Scientist: A phenylalanine sits in a loop of this target, just past a stretch of helix bearing glutamates and a leucine. The protein is an HTH araC/xylS-type domain-containing protein from Novibacillus thermophilus, possibly just one domain of it, and the binder is a nanobody.

The target sequence is: MYPLDVQYKQFVDVQLYNSYRLLQELFDDDVMAITSKLDEKKEDQKNWMIERAEAYIQEYYTSNIKAYEVADVINVSPNYFSYLFKQKTGKKFNEYVNQLRVEEAKSLLVETPFKVSEISEQVGFQEYKYFAEVFKSLLVSRPRLIAI

The starting nanobody is: DVQLVESGGGLVNPGGSLRLSCAASGRTVSSGSMGWFRQAPGKEREFVVAIRLQPGGYDAVSLEGRFTISRDNAKNTVYLQINSLRPEDTAVYYCASAGPGGAGAGLLPRRYDYWGQGTLVTVSS

Co-folded model of the target and the binder:
């Protein structure tokens, strides 16, 4: 039969083990909560950066804007901008800009007396041939909008 | 808060010239795109000319070459110069202002946030 202090030591070891496991669980929960909070803040910053980039593009898409200029606006490298912009918007920078330009061109075609060649220039295309290809591609890829 | 006041309208002879002024308050004319629109009786508001905010500067776009826009930042004023006036130029001319987040096209009335009350230009027939 073990001495009383040995049984007490074994009992204390079991209670200490259970307390250690409980503390470990509480610590793990706290770490998970802190990590989750930090991840949310990082994602919020990325979302805010892309919202700023989108606002800049919305303001200036009719000019000859470059991806590196937008990267400068949000204080990131051009490579990181390209990655982040695609990740958050699902589109490359040029695709995003072209879509905005085409949407405005549609409105101008309906609402102004400008010729198609003048409209392509006014919405920011450098070459009419490229505008025509992009415009046709976006109309064909959206049959529902054409049916209206 | 933002106010635009047009002036300089009146009766002019065909072939003449006219300069309209748009004095702005509550917003600087350099903070965004500025434009001129016109509305003849029984017609919708029509684009005339704009000075559009661009990265590193501005550009100008006009319906026709006889319309010119300019800006005086010190007076917080935008001007429309109309040359070779024609009877079909008879209309109320409106000054409009868009914030820095304008669509960049500047050719559609719905892209402008603030409007003046207009100034009448009549070209005799």
């Amino acid at each position: 039969m073990y001495p009383l202090d040995v049984q007490y030591k074994q009992f204390v070891d079991v209670q200490l083990y259970n307390s250690y496991r409980l503390l470990q669980e509480l610590f793990d929960d706290d770490v998970m909560a802190i990590t989750s909070k930090l991840d949310e803040k990082k994602e919020d910053q990325k979302n805010w950066m892309i919202e700023r980039a989108e606002a800049y593009i919305q303001e200036y898409y009719t000019s000859n804007i470059k991806a590196y200029e937008v990267a400068d606006v949000i204080n990131v490298s051009p490579n990181y901008f390209s990655y982040l912009f695609k990740q958050k918007t699902g589109k490359k920078f040029n695709e995003y800009v072209n879509q905005l330009r085409v949407e405005e061109a549609k409105s101008l075609l309906v609402e102004t007396p400008f010729k198609v060649s003048e409209i392509s220039e006014q919405v920011g295309f450098q070459e009419y041939k490229y505008f025509a290809e992009v415009f046709k591609s976006l109309l064909v890829s959206r049959p529902r909008l054409i049916a209206i | 808060d933002v106010q635009l006041v047009e002036s300089g309208g009146g009766l002019v002879n065909p072939g003449g010239s006219l300069r309209l002024s748009c004095a702005a308050s509550g917003r600087t004319v350099s903070s965004g795109s500025m434009g001129w629109f016109r509305q003849a009786p029984g017609k919708e508001r029509e684009f005339v000319v704009a000075i559009r905010l661009q990265p590193g500067g501005y550009d100008a776009v006009s319906l026709e070459g006889r319309f010119t826009i300019s800006r005086d930042n010190a007076k917080n004023t935008v001007y429309l110069q109309i040359n070779s006036l024609r009877p079909e130029d008879t209309a109320v001319y409106y000054c409009a202002s868009a914030g820095p987040g304008g669509a960049g096209a500047g050719l559609l009335p719905r892209r402008y946030d603030y409007w003046g009350q207009g100034t009448l230009v009549t070209v005799s027939s």

Colleague: All the structures and effects on binding we discuss are computed, not measured. Numbering runs sequentially along each chain, without an antibody scheme. Each variant is compared with the parent sequence, meaning the best design up to that point. The starting nanobody cannot be placed on the target with confidence.

Scientist: What does L53K in CDR2 do?

Colleague: The modelled interface improves greatly, and this variant becomes the parent sequence. The nanobody now has a credible position, with Lys53 at the edge of the target's Glu59 and Tyr60. A positive side chain probably suits that acidic neighbourhood better than leucine, though such light contact doesn't fully explain so large an effect.

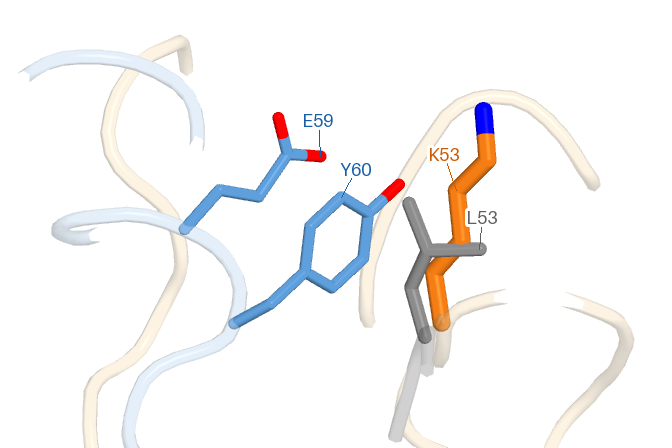
L53K beside the target's Glu59 and Tyr60, with the old side chain in gray, the new one in orange and target residues in blue. Throughout, dashed lines are the polar contacts of just the one model drawn; the discussion ignores those that don't recur across predictions.

Scientist: And G104L, in CDR3?

Colleague: It scores far below the parent sequence. The binder's Gly104 lies lightly against the target's Tyr61, Thr62 and Glu104, and with leucine there the complex is no longer reliably predicted. The loop may need glycine's small size or its backbone freedom.

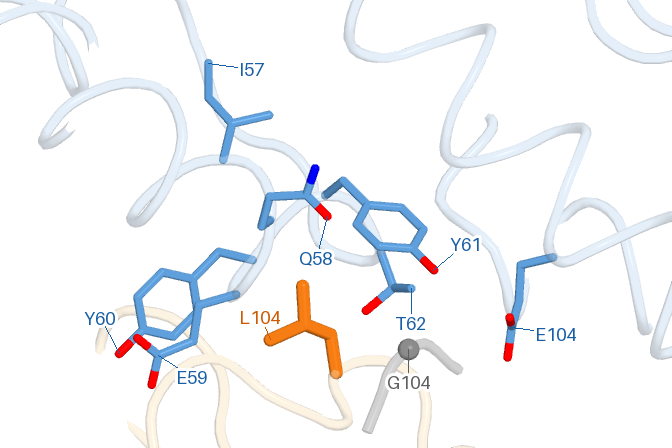
G104L with target residues including Tyr61, Thr62 and Glu104.

Scientist: How does L107R fare, further along CDR3?

Colleague: It is predicted to weaken binding sharply. The binder's Leu107 nestles against the target's Leu108, Phe114 and Gln122, whereas the arginine variant has no dependable placement. That patch is largely hydrophobic, so it is likely a poor home for a long, charged side chain.

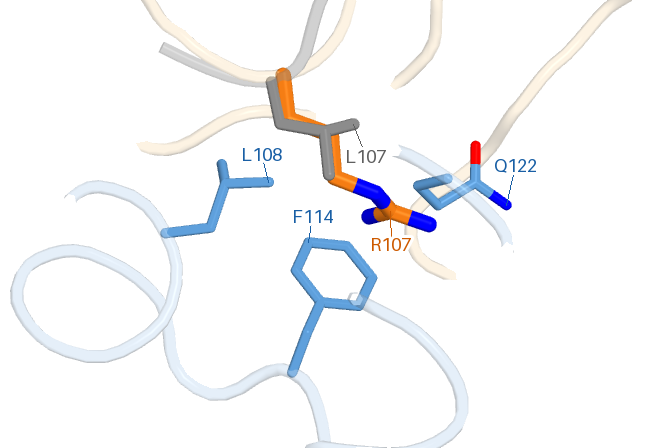
L107R laid onto the earlier design's pose, with the target's Leu108, Phe114 and Gln122.

Scientist: What about A105Q in the same loop?

Colleague: The modelled interface deteriorates. The binder's Ala105 rests against the target's Glu104 and Gln122, and its backbone hydrogen-bonds to that glutamate. Glutamine gives up those contacts and leans on the target's Thr62 instead. It seems too long to let the backbone sit as before.

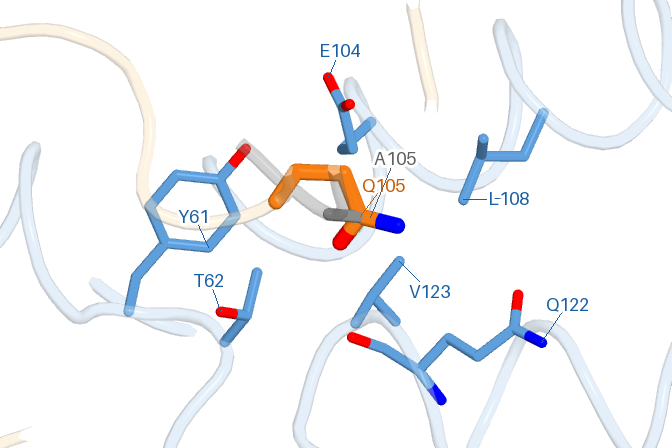
A105Q with target residues including Thr62, Glu104 and Gln122.

Scientist: Back in CDR2, what happens with Q54R?

Colleague: This variant scores above the parent sequence and replaces it. The binder's Gln54 hydrogen-bonds to the target's Ser63, while arginine, with its longer reach and extra donors, engages Thr62 as well. The binder's Gly104 also gains a backbone hydrogen bond to Thr62. These gains appear to outweigh the losses at the target's Gln122, where the binder's Arg52 stops bonding to the backbone and its Val61 loses contact.

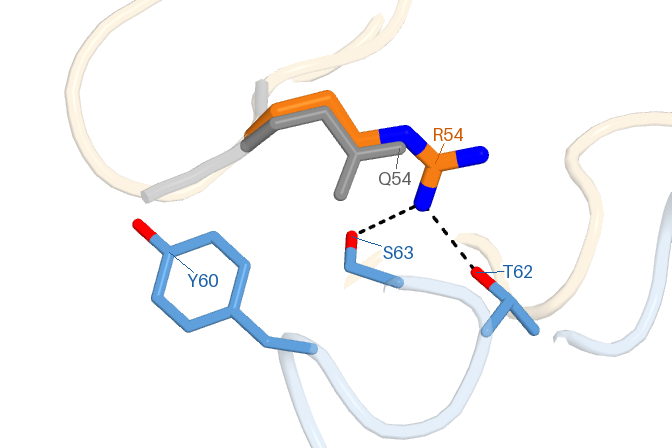
Q54R with the target's Tyr60, Thr62 and Ser63.

Scientist: With Lys53 and Arg54 in the binder, what does L107W do?

Colleague: Predicted binding weakens greatly. Leucine's fit against the target's Leu108, Phe114 and Gln122 gives way to a complex that cannot be modelled with confidence. Tryptophan is hydrophobic too, so that property alone isn't enough. Its broad, rigid ring is probably too bulky.

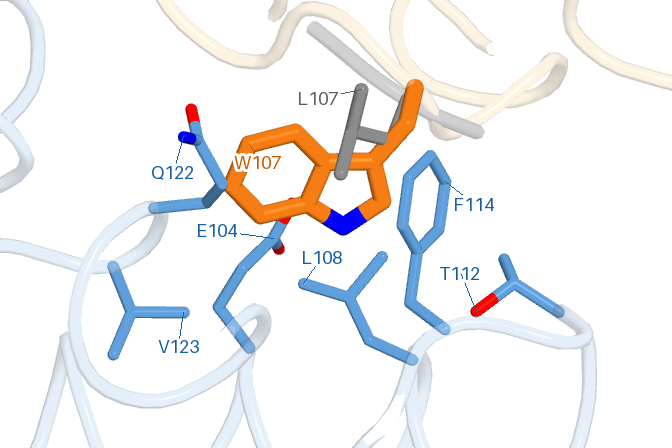
L107W laid onto the earlier design's pose, with target residues including Leu108, Phe114 and Gln122.

Scientist: And R52Y in CDR2?

Colleague: The modelled interface deteriorates badly. The binder's Arg52 hydrogen-bonds to the target's Gln122, and with tyrosine the nanobody's position becomes uncertain. Tyrosine can also donate a hydrogen bond, but it presumably cannot reproduce arginine's flexible reach or its charge.

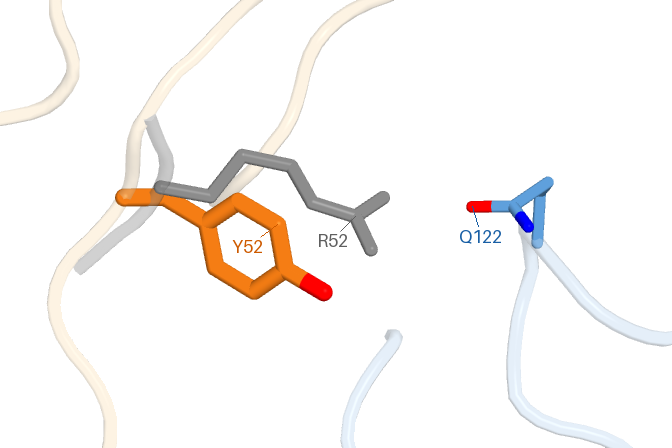
R52Y laid onto the earlier design's pose, with the target's Gln122.

Scientist: What comes of K53R next door?

Colleague: It scores about level with the parent sequence, so Lys53 stays. Lysine only grazes the target's Glu59 and Tyr60. Arginine lies against Glu59, forms a salt bridge with it and hydrogen-bonds to Tyr60, yet those contacts bring no clear gain. Perhaps the positive charge, which both residues supply, is what counts.

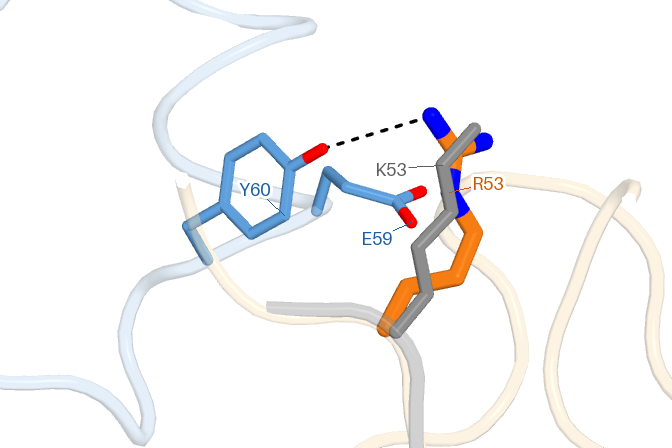
K53R with the target's Glu59 and Tyr60.

Scientist: How about L107V in CDR3?

Colleague: It falls far below the parent sequence. The binder's leucine reaches the target's Leu108, Phe114 and Gln122, but valine leaves the nanobody without a trustworthy position. Valine is a carbon shorter and branches nearer the backbone, so it may offer too little contact to anchor this particular design.

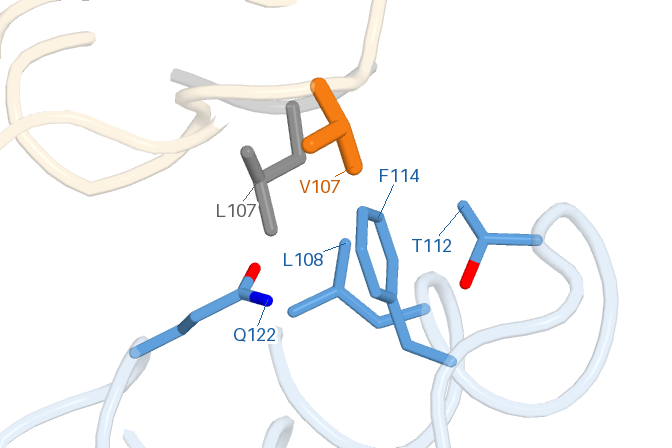
L107V with the target's Leu108, Thr112, Phe114 and Gln122.

Scientist: What does A105S do in that loop?

Colleague: It is predicted to strengthen binding, and it joins L53K and Q54R in the parent sequence. Serine keeps alanine's backbone hydrogen bond and close contact with the target's Glu104 and adds a side-chain hydrogen bond to it, though it no longer rests on Gln122. Elsewhere, the binder's Lys53 forms a salt bridge with the target's Glu59, and the binder's Leu108 settles against the target's Ser107. Serine apparently supplies a donor without glutamine's troublesome length.

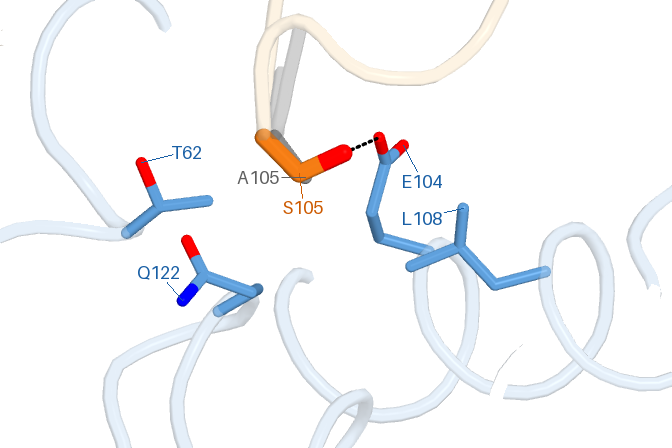
A105S with the target's Thr62, Glu104, Leu108 and Gln122.

Scientist: And R111Y, also in CDR3?

Colleague: The modelled interface deteriorates sharply. The binder's Arg111 forms a salt bridge with the target's Glu104. Tyrosine still touches that glutamate and hydrogen-bonds to it, but cannot pair with its charge. The binder's Lys53 also loses its salt bridge, its Leu108 leaves the target's Ser107, and its framework Leu63 shifts from the target's Phe114 to Pro113. The charge pair may help hold the whole nanobody in register.

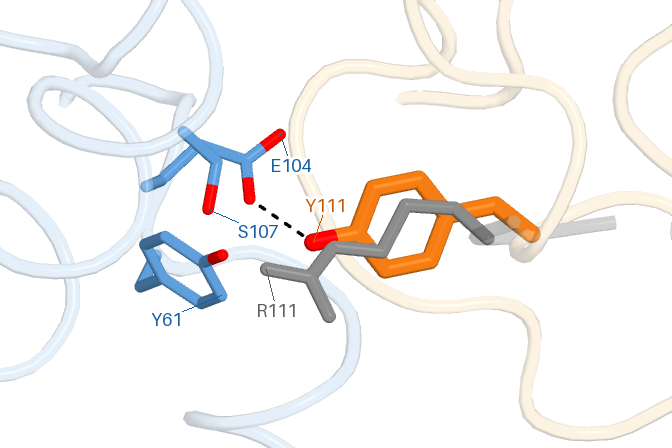
R111Y with the target's Tyr61, Glu104 and Ser107.

Scientist: What is the effect of L108A in the binder's CDR3?

Colleague: The variant scores below the parent sequence. The binder's leucine covers Ser107, Leu108 and Glu111 on the target's helix, while alanine only skims the latter two. The binder's Ser105 trades its snug fit against the target's Glu104 for one against Gln122, and its Arg111 gains a hydrogen bond to the target's Tyr61. That rearrangement doesn't seem to repay the lost hydrophobic surface.

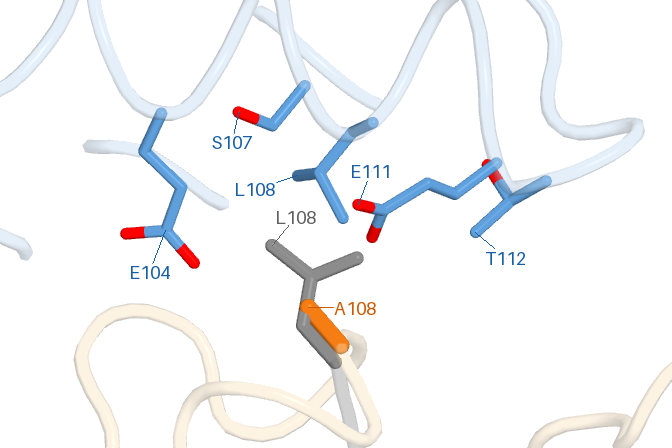
L108A with target residues including Ser107, Leu108 and Glu111.

Scientist: How does G104V turn out?

Colleague: It is predicted to weaken binding greatly. Valine keeps glycine's backbone hydrogen bond to the target's Thr62 and adds contact with the target's Tyr61 and Glu104. However, the binder's neighbouring Ser105 loses its backbone hydrogen bond to that glutamate. Taken with the leucine variant, this suggests that bulk here disturbs the loop, even when it makes contacts of its own.

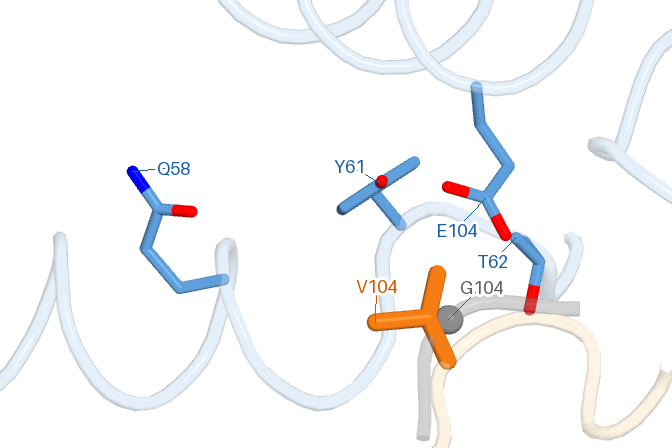
G104V with the target's Gln58, Tyr61, Thr62 and Glu104.

Scientist: What about G101A, earlier in CDR3?

Colleague: The modelled interface is essentially unchanged, and the mutation isn't kept. Glycine and alanine both just brush the target's Gln58 and Glu59. The position seems to lie at the rim, where a methyl group neither fills a gap nor gets in the way.

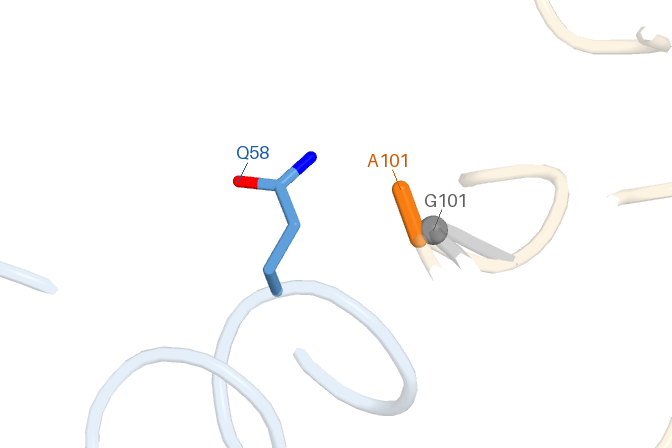
G101A with the target's Gln58.

Scientist: What does L107V do now that the binder has Ser105?

Colleague: This time it scores about the same as the parent sequence, which keeps its leucine. Valine holds on to the target's Leu108 and Phe114 but not Gln122. The binder's Val61 now meets that glutamine, its Arg52 switches to bonding with the glutamine's backbone, and its Arg54 bonds to the backbone of the target's Thr62. Meanwhile the binder's Lys53 loses its salt bridge and its Leu63 leaves Phe114. Only A105S separates this from the earlier valine variant, so serine may steady the loop enough to tolerate a shorter anchor.

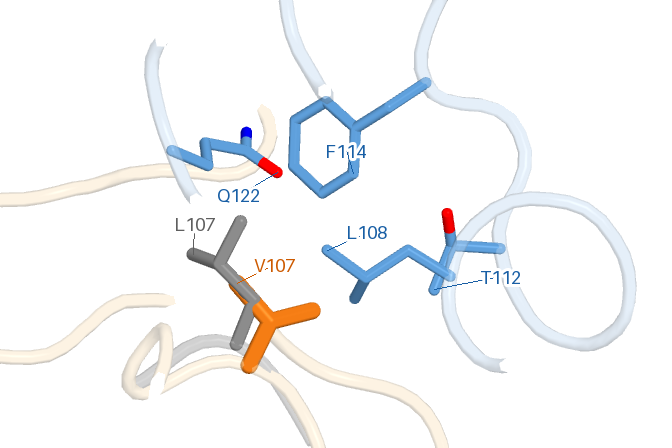
L107V with Leu108, Thr112, Phe114 and Gln122 of the target.

Scientist: And G101Q?

Colleague: Predicted binding hardly shifts, and glycine stays. Despite its length and its amide group, glutamine makes only the same glancing contact with the target's Gln58 and Glu59. As with alanine, the side chain appears to find little to engage.

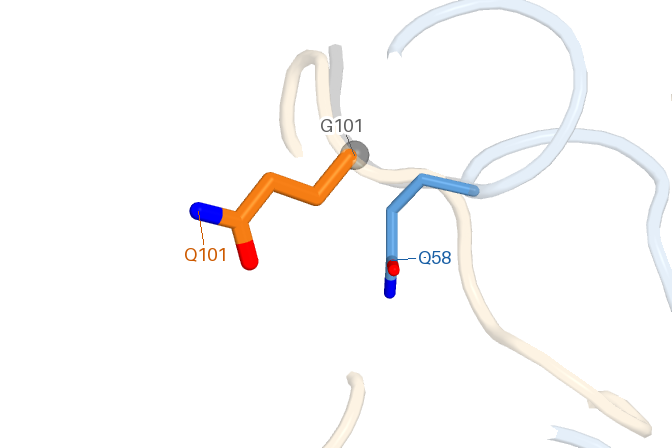
G101Q with the target's Gln58.

Scientist: What happens with L108P in the binder?

Colleague: The modelled interface deteriorates severely. Proline touches the target's Glu104 and Leu108 but gives up leucine's contacts with Ser107 and Glu111. As in the alanine variant, the binder's Ser105 meets the target's Gln122 and its Arg111 hydrogen-bonds to the target's Tyr61. Proline also restricts the backbone and lacks an amide hydrogen, which may explain why it costs more than alanine.

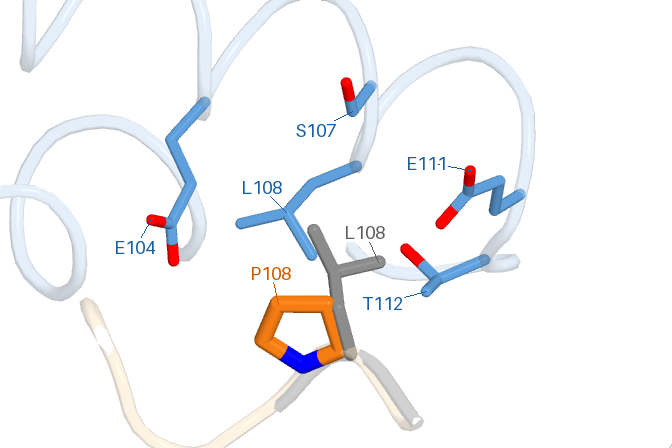
L108P with target residues including Glu104, Ser107, Leu108 and Glu111.

Scientist: Which design comes out best overall?

Colleague: The one carrying L53K, Q54R and A105S. It scores far above the starting nanobody and its interface is confidently predicted, though whether it really binds is unknown.

Its sequence is: DVQLVESGGGLVNPGGSLRLSCAASGRTVSSGSMGWFRQAPGKEREFVVAIRKRPGGYDAVSLEGRFTISRDNAKNTVYLQINSLRPEDTAVYYCASAGPGGAGSGLLPRRYDYWGQGTLVTVSS

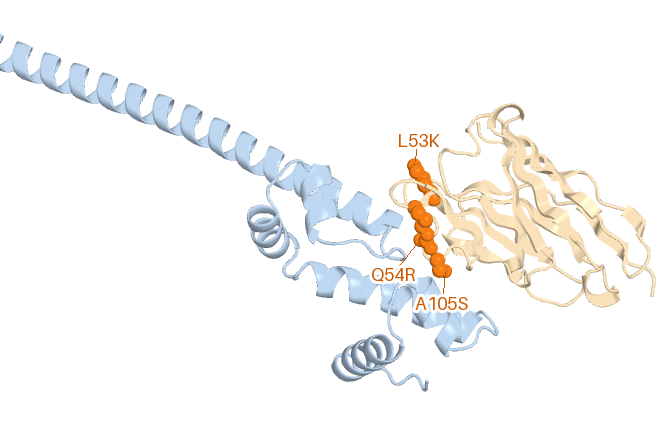
The whole final complex, with the target in pale blue, the binder in pale orange and the side chains that differ from the start as orange spheres.

Scientist: So what does this target want from a binder?

Colleague: The predictions favor positive and hydrogen-bonding side chains around a hydrophobic patch. In CDR2, that means Arg52 for the target's Gln122, lysine or arginine at 53 near its Glu59, and Arg54 for its Thr62 and Ser63. In CDR3, a small donor, Ser105, and a charge partner, Arg111, suit the target's Glu104.

The binder's Leu107 fits the patch around the target's Leu108 and Phe114, while the binder's own Leu108 covers the adjoining helix. The model also has the framework's Phe47 and Leu63 against Phe114, the binder's Pro55 against the target's Tyr60 and Ser63, and its Arg110 engaging the target's Ser107 and Glu111, but no variant tests those residues.

In the binder, the predictions argue against replacing Gly104 with anything bulky, lengthening 105 to glutamine, putting charge or a large ring at 107, swapping Leu108 for alanine or proline, and exchanging Arg52 or Arg111 for tyrosine. Valine at 107 is tolerated only alongside Ser105, and position 101 accepts alanine or glutamine with no predicted benefit.